# Interface Substitutions in a Minibinder Against a Streptomyces Recombinase Zinc Beta Ribbon Protein

The target was a recombinase zinc beta ribbon domain-containing protein from Streptomyces, or possibly one domain of it. Its site consisted of helices and adjoining loops that presented both hydrophobic and charged side chains.

Target sequence: MPEEQAGKRPEAREPLLDQCAVCGLCGEPCRYAHTAPGEPARYYCRSDCQPAVPAAELEARVGRAVMERLCTPAGLARMAAAEQLLRRLGHELPEPVPRSAAHAVRQWDLVLDEASRRSAVRESLLSVALSPSRDRPEAVRLFYAWRRPPVRLFDLE

Starting minibinder, 65 residues: LKRLRVMTFAELAALARVDPEVNRPIERLAREVKGARLGYQFELVEEVFEELNRILEARIERARQ

The predicted pose of the binder on its target:
């Protein structure tokens, strides 16, 4: 094992879907790489079972699905309840609580930093399988495996 | 037929101000949510509200005895 002086390389930004994106045809984890210097990154099937998928577009689609998964009506109601309770007791939340799934999806694009996006993915998604779409050569079909069901309702009115 | 009693957030906050067993999970939530990312915030809130529900249900049961 070369230790690789991992400390000399700055903490490389890990791709959002590292260890999560898999090829739907062969099941192997996808590789994140650039096609050429200056070109946008893509997720590749390691066995070339399907064309590479543009990373930014894939990550945006997954982000939308993750936010919709986390921000079910029950989950949002519980977050709003927590916000009201904390505020009444003199505590402040570090950031506004989303009020709807649509609002949360916009927060993915406009507000969340990379660490928060990664946290949302890691807490909700086991994997996303990429399968080819015949209708649009650059499109891809996504099949999600989620980590857990949405939270149960808390019975405070 | 049994109904859960409705407790407003004002009533729950008032209870938390005088009852350490109710306050402790809420104070934990307040401390831990400060550094939490969004996904973990949802998990923290779920855990705390489940704990509060267990505490309140136990109190309702004791009051019936």
């Amino acid at each position: 094992m070369p230790e690789e002086q991992a400390g000399k390389r700055p903490e490389a930004r890990e791709p959002l879907l590292d260890q999560c994106a898999v090829c739907g045809l062969c099941g192997e984890p996808c590789r994140y790489a650039h096609t050429a210097p200056g070109e946008p990154a893509r997720y590749y099937c390691r066995s070339d079972c399907q064309p590479a998928v543009p990373a930014a577009e894939l990550e945006a689609r997954v982000g939308r699905a993750v936010m919709e998964r986390l921000c079910t009506p029950a989950g949002l109601a519980r977050m709003a309840a927590a916000e009201q309770l904390l505020r009444r007791l003199g505590h402040e939340l570090p950031e506004p609580v989303p009020r709807s799934a649509a609002h949360a999806v916009r927060q993915w694009d406009l507000v969340l930093d990379e660490a928060s996006r990664r946290s949302a993915v890691r807490e909700s998604l086991l994997s996303v399988a990429l399968s080819p779409s015949r209708d649009r050569p650059e499109a891809v079909r996504l099949f999600y495996a989620w980590r857990r069901p949405p939270v149960r309702l808390f019975d405070l009115e | 037929l049994k109904r859960l009693r409705v407790m407003t957030f004002a009533e729950l906050a008032a209870l938390a101000r005088v009852d350490p067993e109710v306050n402790r999970p809420i104070e934990r939530l307040a401390r831990e949510v400060k550094g939490a990312r969004l996904g973990y915030q949802f998990e923290l809130v779920e855990e705390v509200f489940e704990e509060l529900n267990r505490i309140l249900e136990a109190r309702i049961e004791r009051a019936r005895q």

All structures, and all effects of a change on binding, were computed rather than measured. Each step modified the best design so far, termed the reference, and only predicted improvements were carried forward. Substituted residues belong to the binder, and their contact partners to the target.

## 1. Val45→Arg and Leu56→Phe

In binder helix 3, Val45 lay against target Arg78, Met79 and Ala82, while Leu56 had no stable contact. The pair was predicted to impair binding, and no reliable complex emerged. A long cation beside target Arg78 was a plausible cause, although neither substitution was isolated.

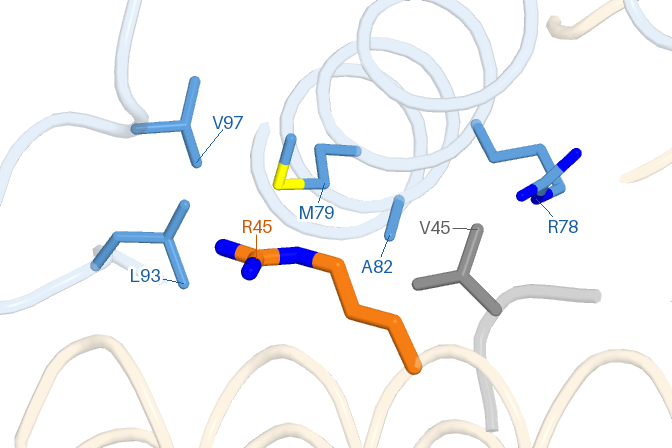
Val45→Arg near target Arg78, Met79 and Ala82, with the old side chain gray, the new one orange and target residues blue. In every panel, a dashed line is a polar contact in that particular model; only those that persist from model to model count as bonds in the text.

## 2. Leu4→Tyr

Leu4, in the binder's N-terminal loop, only grazed target Asp155. Tyrosine was predicted to be tolerated but was not retained. It brushed target Glu157 instead, suggesting a position too peripheral to contribute much.

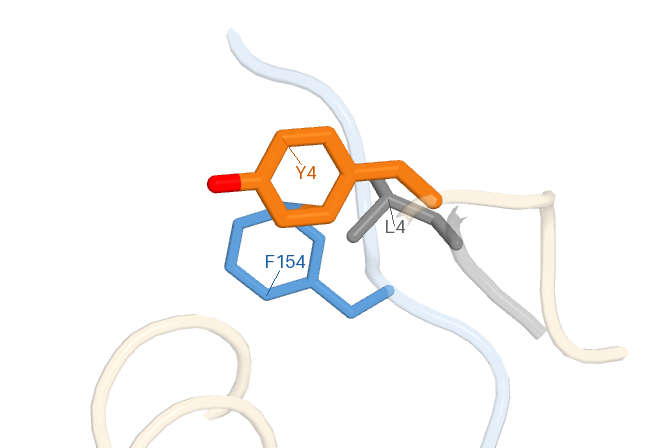
Leu4→Tyr near target Phe154, with the old binder superimposed on the new pose.

## 3. Tyr40→Glu

Tyr40, early in helix 3, made marginal contact with target Ser119 and Glu123. Predicted affinity rose sharply, and the variant became the reference. Glu40 formed a backbone hydrogen bond to Ser119 and rested against Glu123, while binder Gln41 gained packing with target Met79 and Leu93. Removing the bulky ring may have let the helix seat better, outweighing the repulsion between the two glutamates.

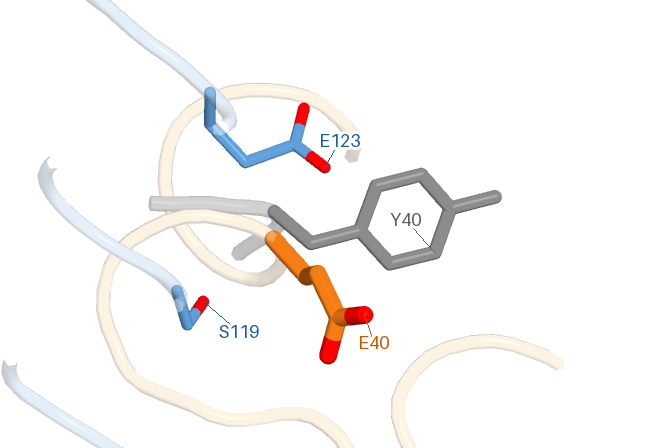
Tyr40→Glu beside target Ser119 and Glu123.

## 4. Arg37→Asn and Phe42→Leu

Loop residue Arg37 formed a salt bridge with target Asp113 and lay along Ala115, Ser116 and Ser119. Phe42, in helix 3, contacted target Leu70, Cys71 and Met79. The predicted effect was strongly negative, and the binder could not be placed with confidence. The lost charge pair, the smaller hydrophobic side chain, or both could have been responsible.

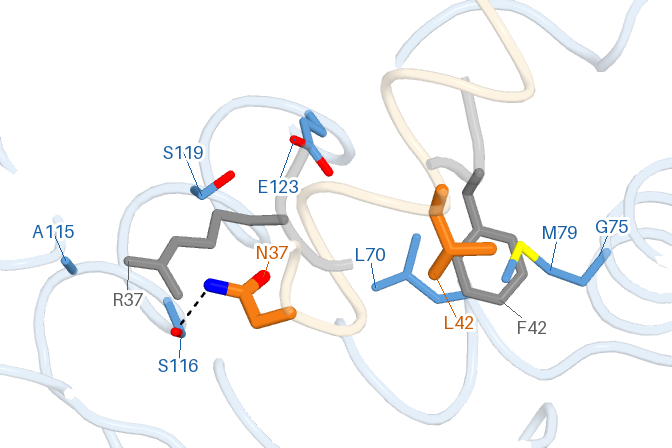
Arg37→Asn and Phe42→Leu with target Leu70, Met79, Ala115 and Ser119.

## 5. Gln41→Phe

Gln41 in helix 3 sat among target Met79, Leu93, Pro94 and Glu95, hydrogen bonding to the Glu95 backbone. The variant underperformed severely in silico and yielded no dependable pose. Phenylalanine cannot supply that hydrogen bond, and its ring may have crowded the target loop.

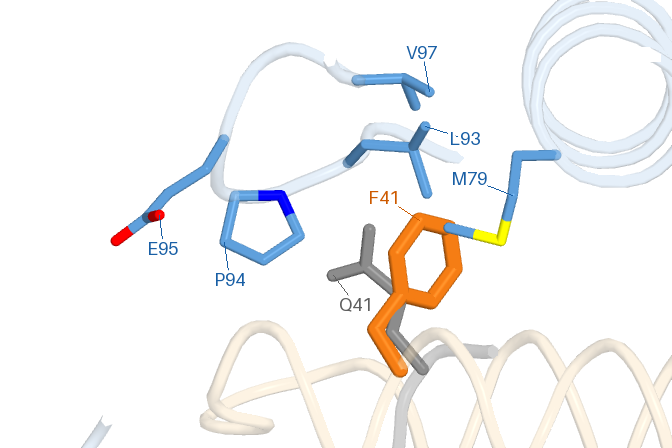
Gln41→Phe among target Met79, Leu93, Pro94 and Glu95.

## 6. Gly39→Asn

Near the start of helix 3, Gly39 made a backbone hydrogen bond to target Ser119. Asparagine was predicted to be highly damaging. The binding geometry became uncertain, perhaps because so close a backbone approach left little room for a side chain.

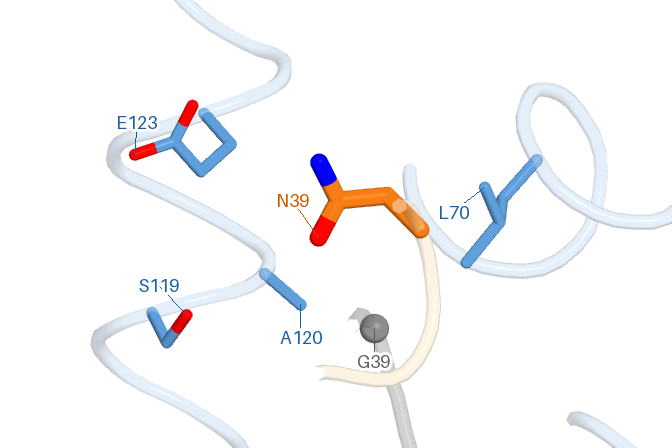
Gly39→Asn near target Leu70, Ser119, Ala120 and Glu123.

## 7. Arg17→Leu and Leu38→Asn

Arg17 in helix 1 hydrogen bonded to the backbone of target Arg88, and Leu38 in helix 3 touched target Glu95. Predicted affinity fell steeply, with no trustworthy complex to inspect. The substitutions removed a hydrogen bond donor and a hydrophobic side chain together, so either loss might have mattered.

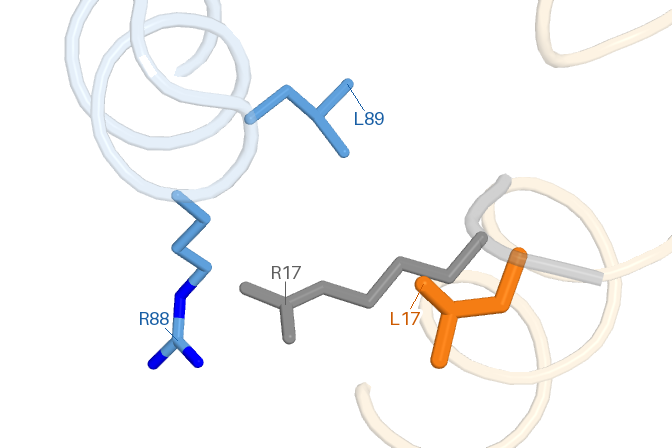
Arg17→Leu near target Arg88 and Leu89, with the variant superimposed on the earlier pose.

## 8. Gly39→Tyr

Tyrosine replaced the glycine whose backbone bonded to target Ser119. This was predicted to impair binding greatly. The ring reached target Leu70, Ala120 and Glu123, but binder Glu40 lost its hydrogen bond to Ser119 and binder Arg37 its packing there. The added bulk apparently displaced the start of the helix.

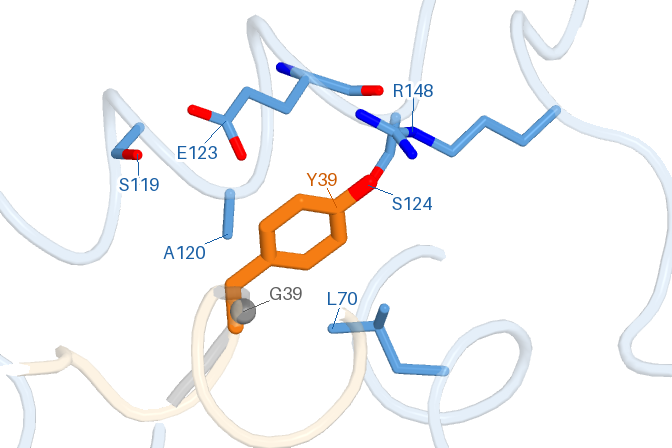
Gly39→Tyr with target Leu70, Ser119, Ala120 and Glu123.

## 9. Arg37→Asp and Glu43→Arg

Arg37 was paired with target Asp113, while Glu43 in helix 3 bridged to target Arg148 but lay near the like-charged Glu123. Together, the charge reversals had a large negative predicted effect. Arg43 formed a salt bridge with Glu123, and Asp37 touched target Ser116 and hydrogen bonded to Ser119. The Asp113 and Arg148 bridges were lost, and an acid near Asp113 may have been especially costly, though this step could not separate the effects.

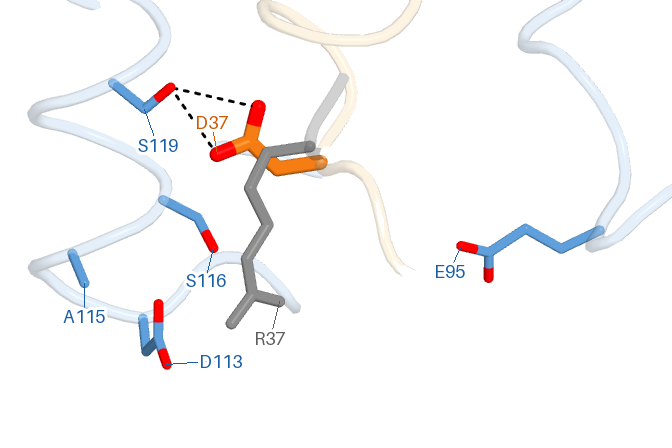
Arg37→Asp near target Glu95, Asp113, Ser116 and Ser119.

## 10. Gly39→Phe

Gly39, the backbone partner of target Ser119, next became phenylalanine. A large fall in predicted affinity followed. Like tyrosine, the ring met target Leu70, Ala120 and Glu123, while binder Arg37 lost its contacts with target Asp113 and Ser119. With amide, phenol and phenyl groups all disfavored, the constraint was probably size rather than polarity.

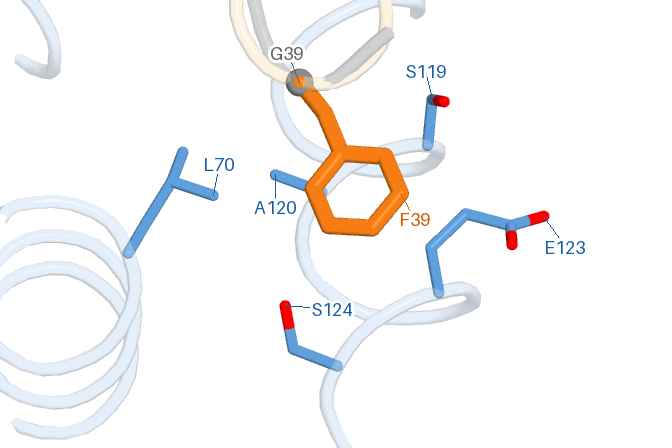
Gly39→Phe beside target Leu70, Ser119, Ala120 and Glu123.

## 11. Glu43→Arg and Glu46→Asn

Glu43 contacted target Glu123 and Arg148, and Glu46, one helical turn along, formed a salt bridge with target Arg78. The combination was predicted to be advantageous, and both substitutions entered the reference. Arg43 paired with Glu123, while Asn46 held Arg78 through a hydrogen bond. Turning repulsion at Glu123 into attraction was a likely benefit, but neither substitution could be credited alone. The result also pointed to Asp37 as the probable liability in step 9.

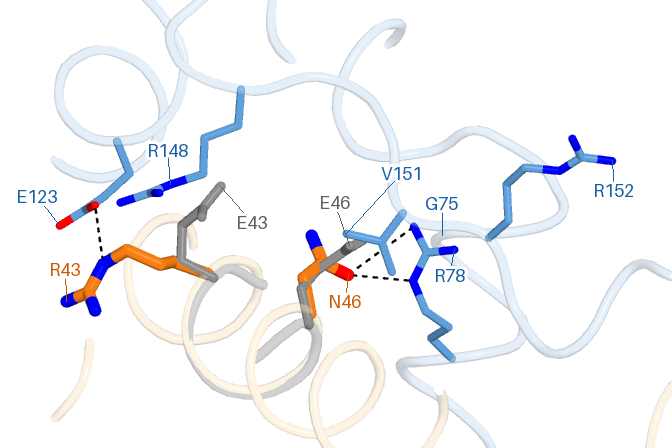
Glu43→Arg and Glu46→Asn with target Arg78, Glu123 and Arg148.

## 12. Phe9→Val

Phe9 in helix 1 covered target Ala81, Gln84 and Leu85. Predicted affinity was essentially unchanged, and phenylalanine stayed. Valine reached the same residues, implying that a smaller hydrophobic group sufficed.

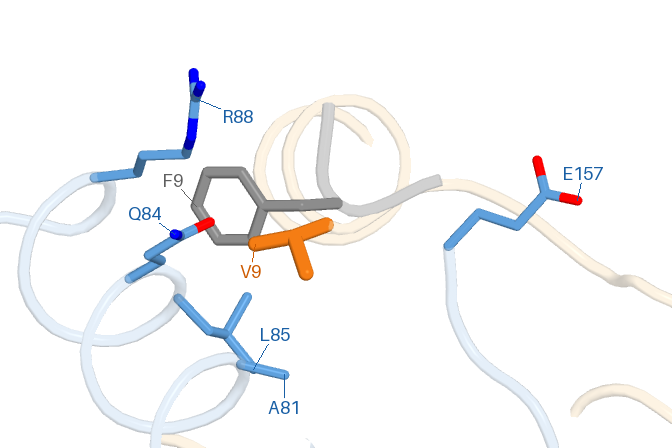
Phe9→Val near target Ala81, Gln84 and Leu85, with the old binder superimposed on the new pose.

## 13. Leu29→Tyr and Arg37→Met

Leu29 in helix 2 touched target Leu86, and Arg37 now bridged to both target Glu95 and Asp113. The predicted effect was about neutral, so the reference stood. Tyr29 added contact with target Ala82, and Met37 lay along Ala115, Ser116 and Ser119. A long side chain may thus have mattered more than positive charge at position 37, unless the substitutions offset each other.

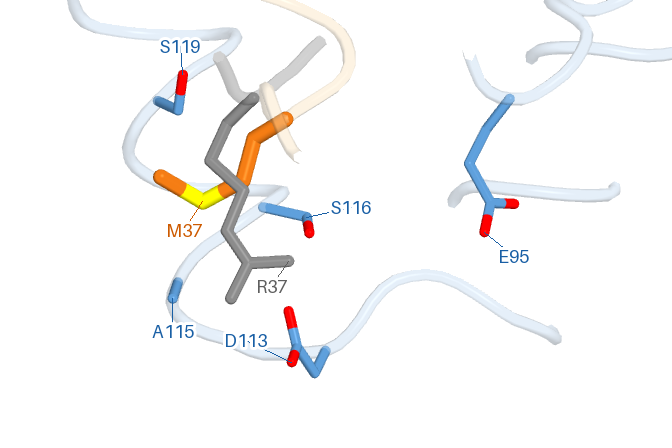
Arg37→Met near target Asp113, Ala115, Ser116 and Ser119.

## 14. Leu38→Phe

Leu38 rested against target Met67, Glu95 and Leu112. Phenylalanine roughly matched the reference in silico and was not adopted. It kept those partners, added target Leu70, Pro98 and Ser116, and made a backbone hydrogen bond to Ser119. Binder Glu40 lost its own bond to that serine, possibly cancelling the gain.

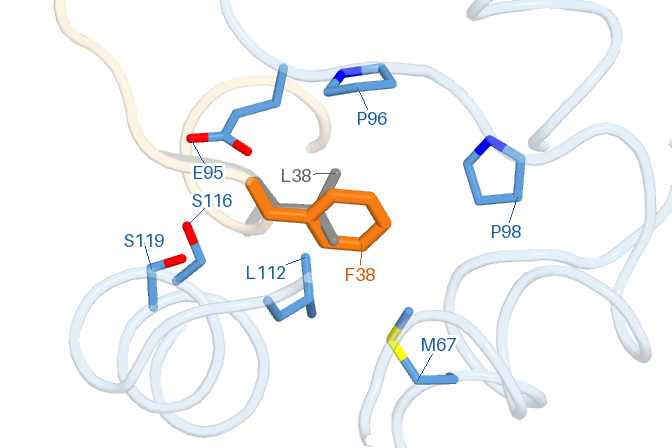
Leu38→Phe among target Met67, Glu95, Pro98 and Leu112.

## 15. Phe42→Ile

Phe42 occupied the patch formed by target Leu70, Cys71 and Met79. Isoleucine was predicted to be severely damaging. It retained Leu70 and Met79 but no longer reached Cys71. The patch seemed to require the ring's length and flat surface, consistent with the leucine variant in step 4.

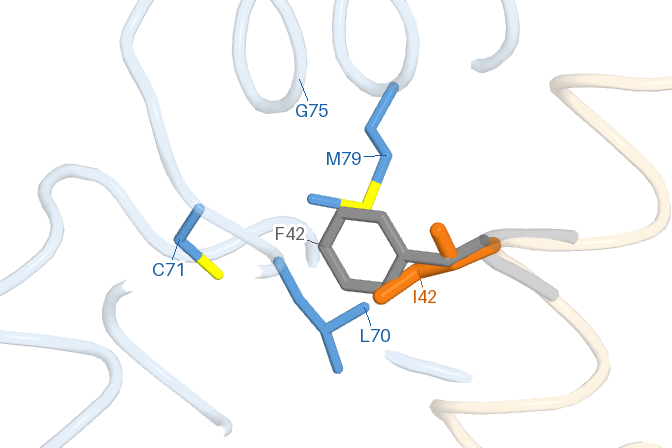
Phe42→Ile against target Leu70, Cys71 and Met79.

## 16. Arg43→Met

Arg43 lay against target Glu123 and formed a salt bridge with it. With methionine, predicted affinity fell substantially. Packing persisted without the bridge, which supported positive charge as the valuable property here.

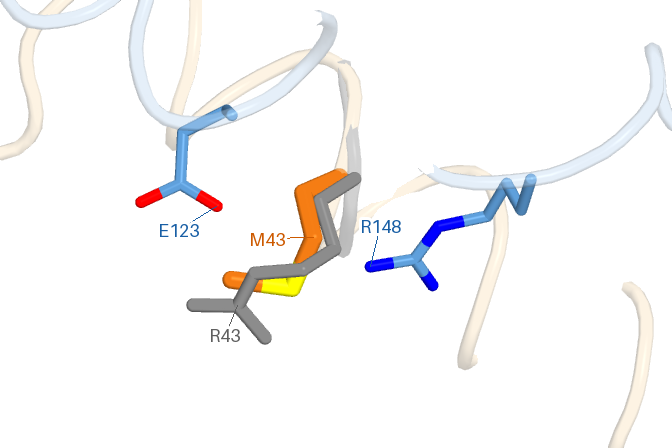
Arg43→Met beside target Glu123 and Arg148.

## 17. Leu29→Phe

Leu29, in contact with target Leu86, was this time substituted alone. The variant underperformed in silico. Phe29 added target Ala82, as tyrosine had, and binder Glu50 lost contact with target Val151. These contacts did not clearly explain the decline.

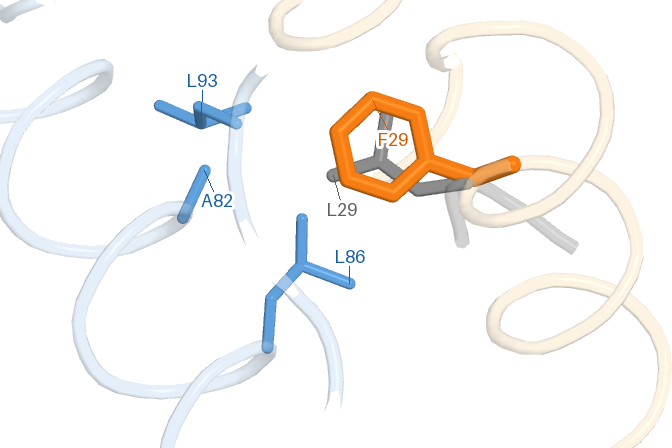
Leu29→Phe near target Ala82, Leu86 and Leu93.

## 18. Leu4→Trp and Leu38→His

Leu4 skimmed target Leu156, while Leu38 engaged target Met67, Glu95 and Leu112. The pair was predicted to impair binding severely. Trp4 remained peripheral, and His38 kept only Leu112. Polarity at position 38 was the likelier cause, in keeping with step 7, although neither step isolated it.

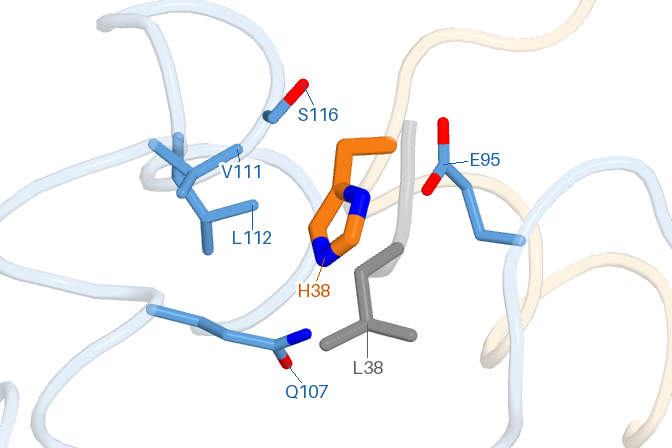
Leu38→His near target Glu95, Leu112 and Ser116, with the old binder superimposed on the new pose.

## 19. Val6→Glu

Val6, in the N-terminal loop, lightly touched target Leu153 and Asp155. Glutamate was predicted to improve binding and was retained. It made no persistent target contact, although binder Glu50 gained packing with Leu153. The benefit may have been indirect, and the contacts left its cause unclear.

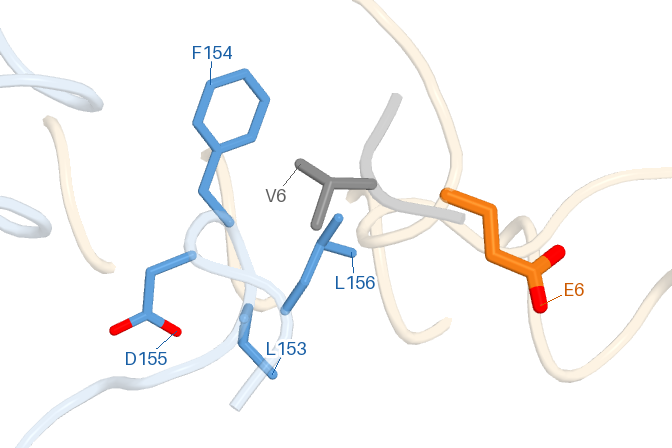
Val6→Glu near target Leu153, Phe154, Asp155 and Leu156.

## The resulting design

The best design carried Val6→Glu, Tyr40→Glu, Glu43→Arg and Glu46→Asn. It far outperformed the starting design in silico, and its interface was modelled with confidence.

Final sequence: LKRLREMTFAELAALARVDPEVNRPIERLAREVKGARLGEQFRLVNEVFEELNRILEARIERARQ

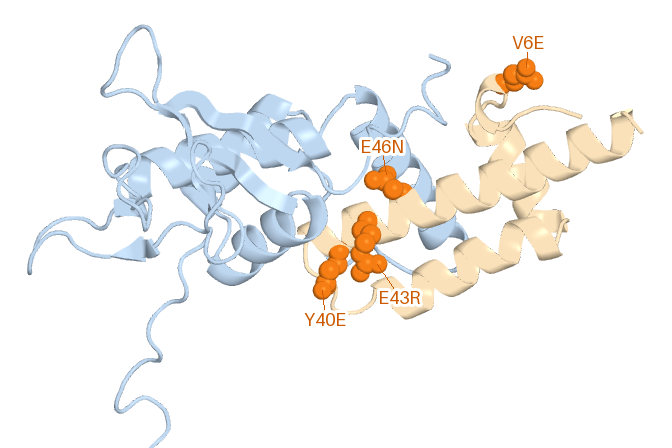
The final complex, with the target pale blue, the binder pale orange and side chains differing from the start as orange spheres.

## What the target wants from a binder

The predictions placed the most sensitive positions early in binder helix 3. They favored glycine at 39 and glutamate over tyrosine at 40, with both backbones bonding to target Ser119. They also favored glutamine at 41 for the target Glu95 backbone, phenylalanine at 42 for target Leu70, Cys71 and Met79, and arginine at 43 opposite target Glu123. Less directly, they supported a long side chain at 37 and a hydrophobic one at 38. Binder Val45 and Asn46 engaged target Arg78, but neither was varied alone.

Binder helices 1 and 2 supplied further packing, with phenylalanine or valine acceptable at 9 and leucine preferred to phenylalanine at 29. Glutamate was favored over valine at peripheral position 6. The predictions argued against added bulk at 39, phenylalanine at 41, a smaller aliphatic residue at 42 and loss of the positive charge at 43. Paired substitutions also cast doubt on short polar or acidic residues at 37, polar residues at 38 and arginine at 45. Extra contacts brought no predicted gain where they disturbed the existing interactions around target Ser119.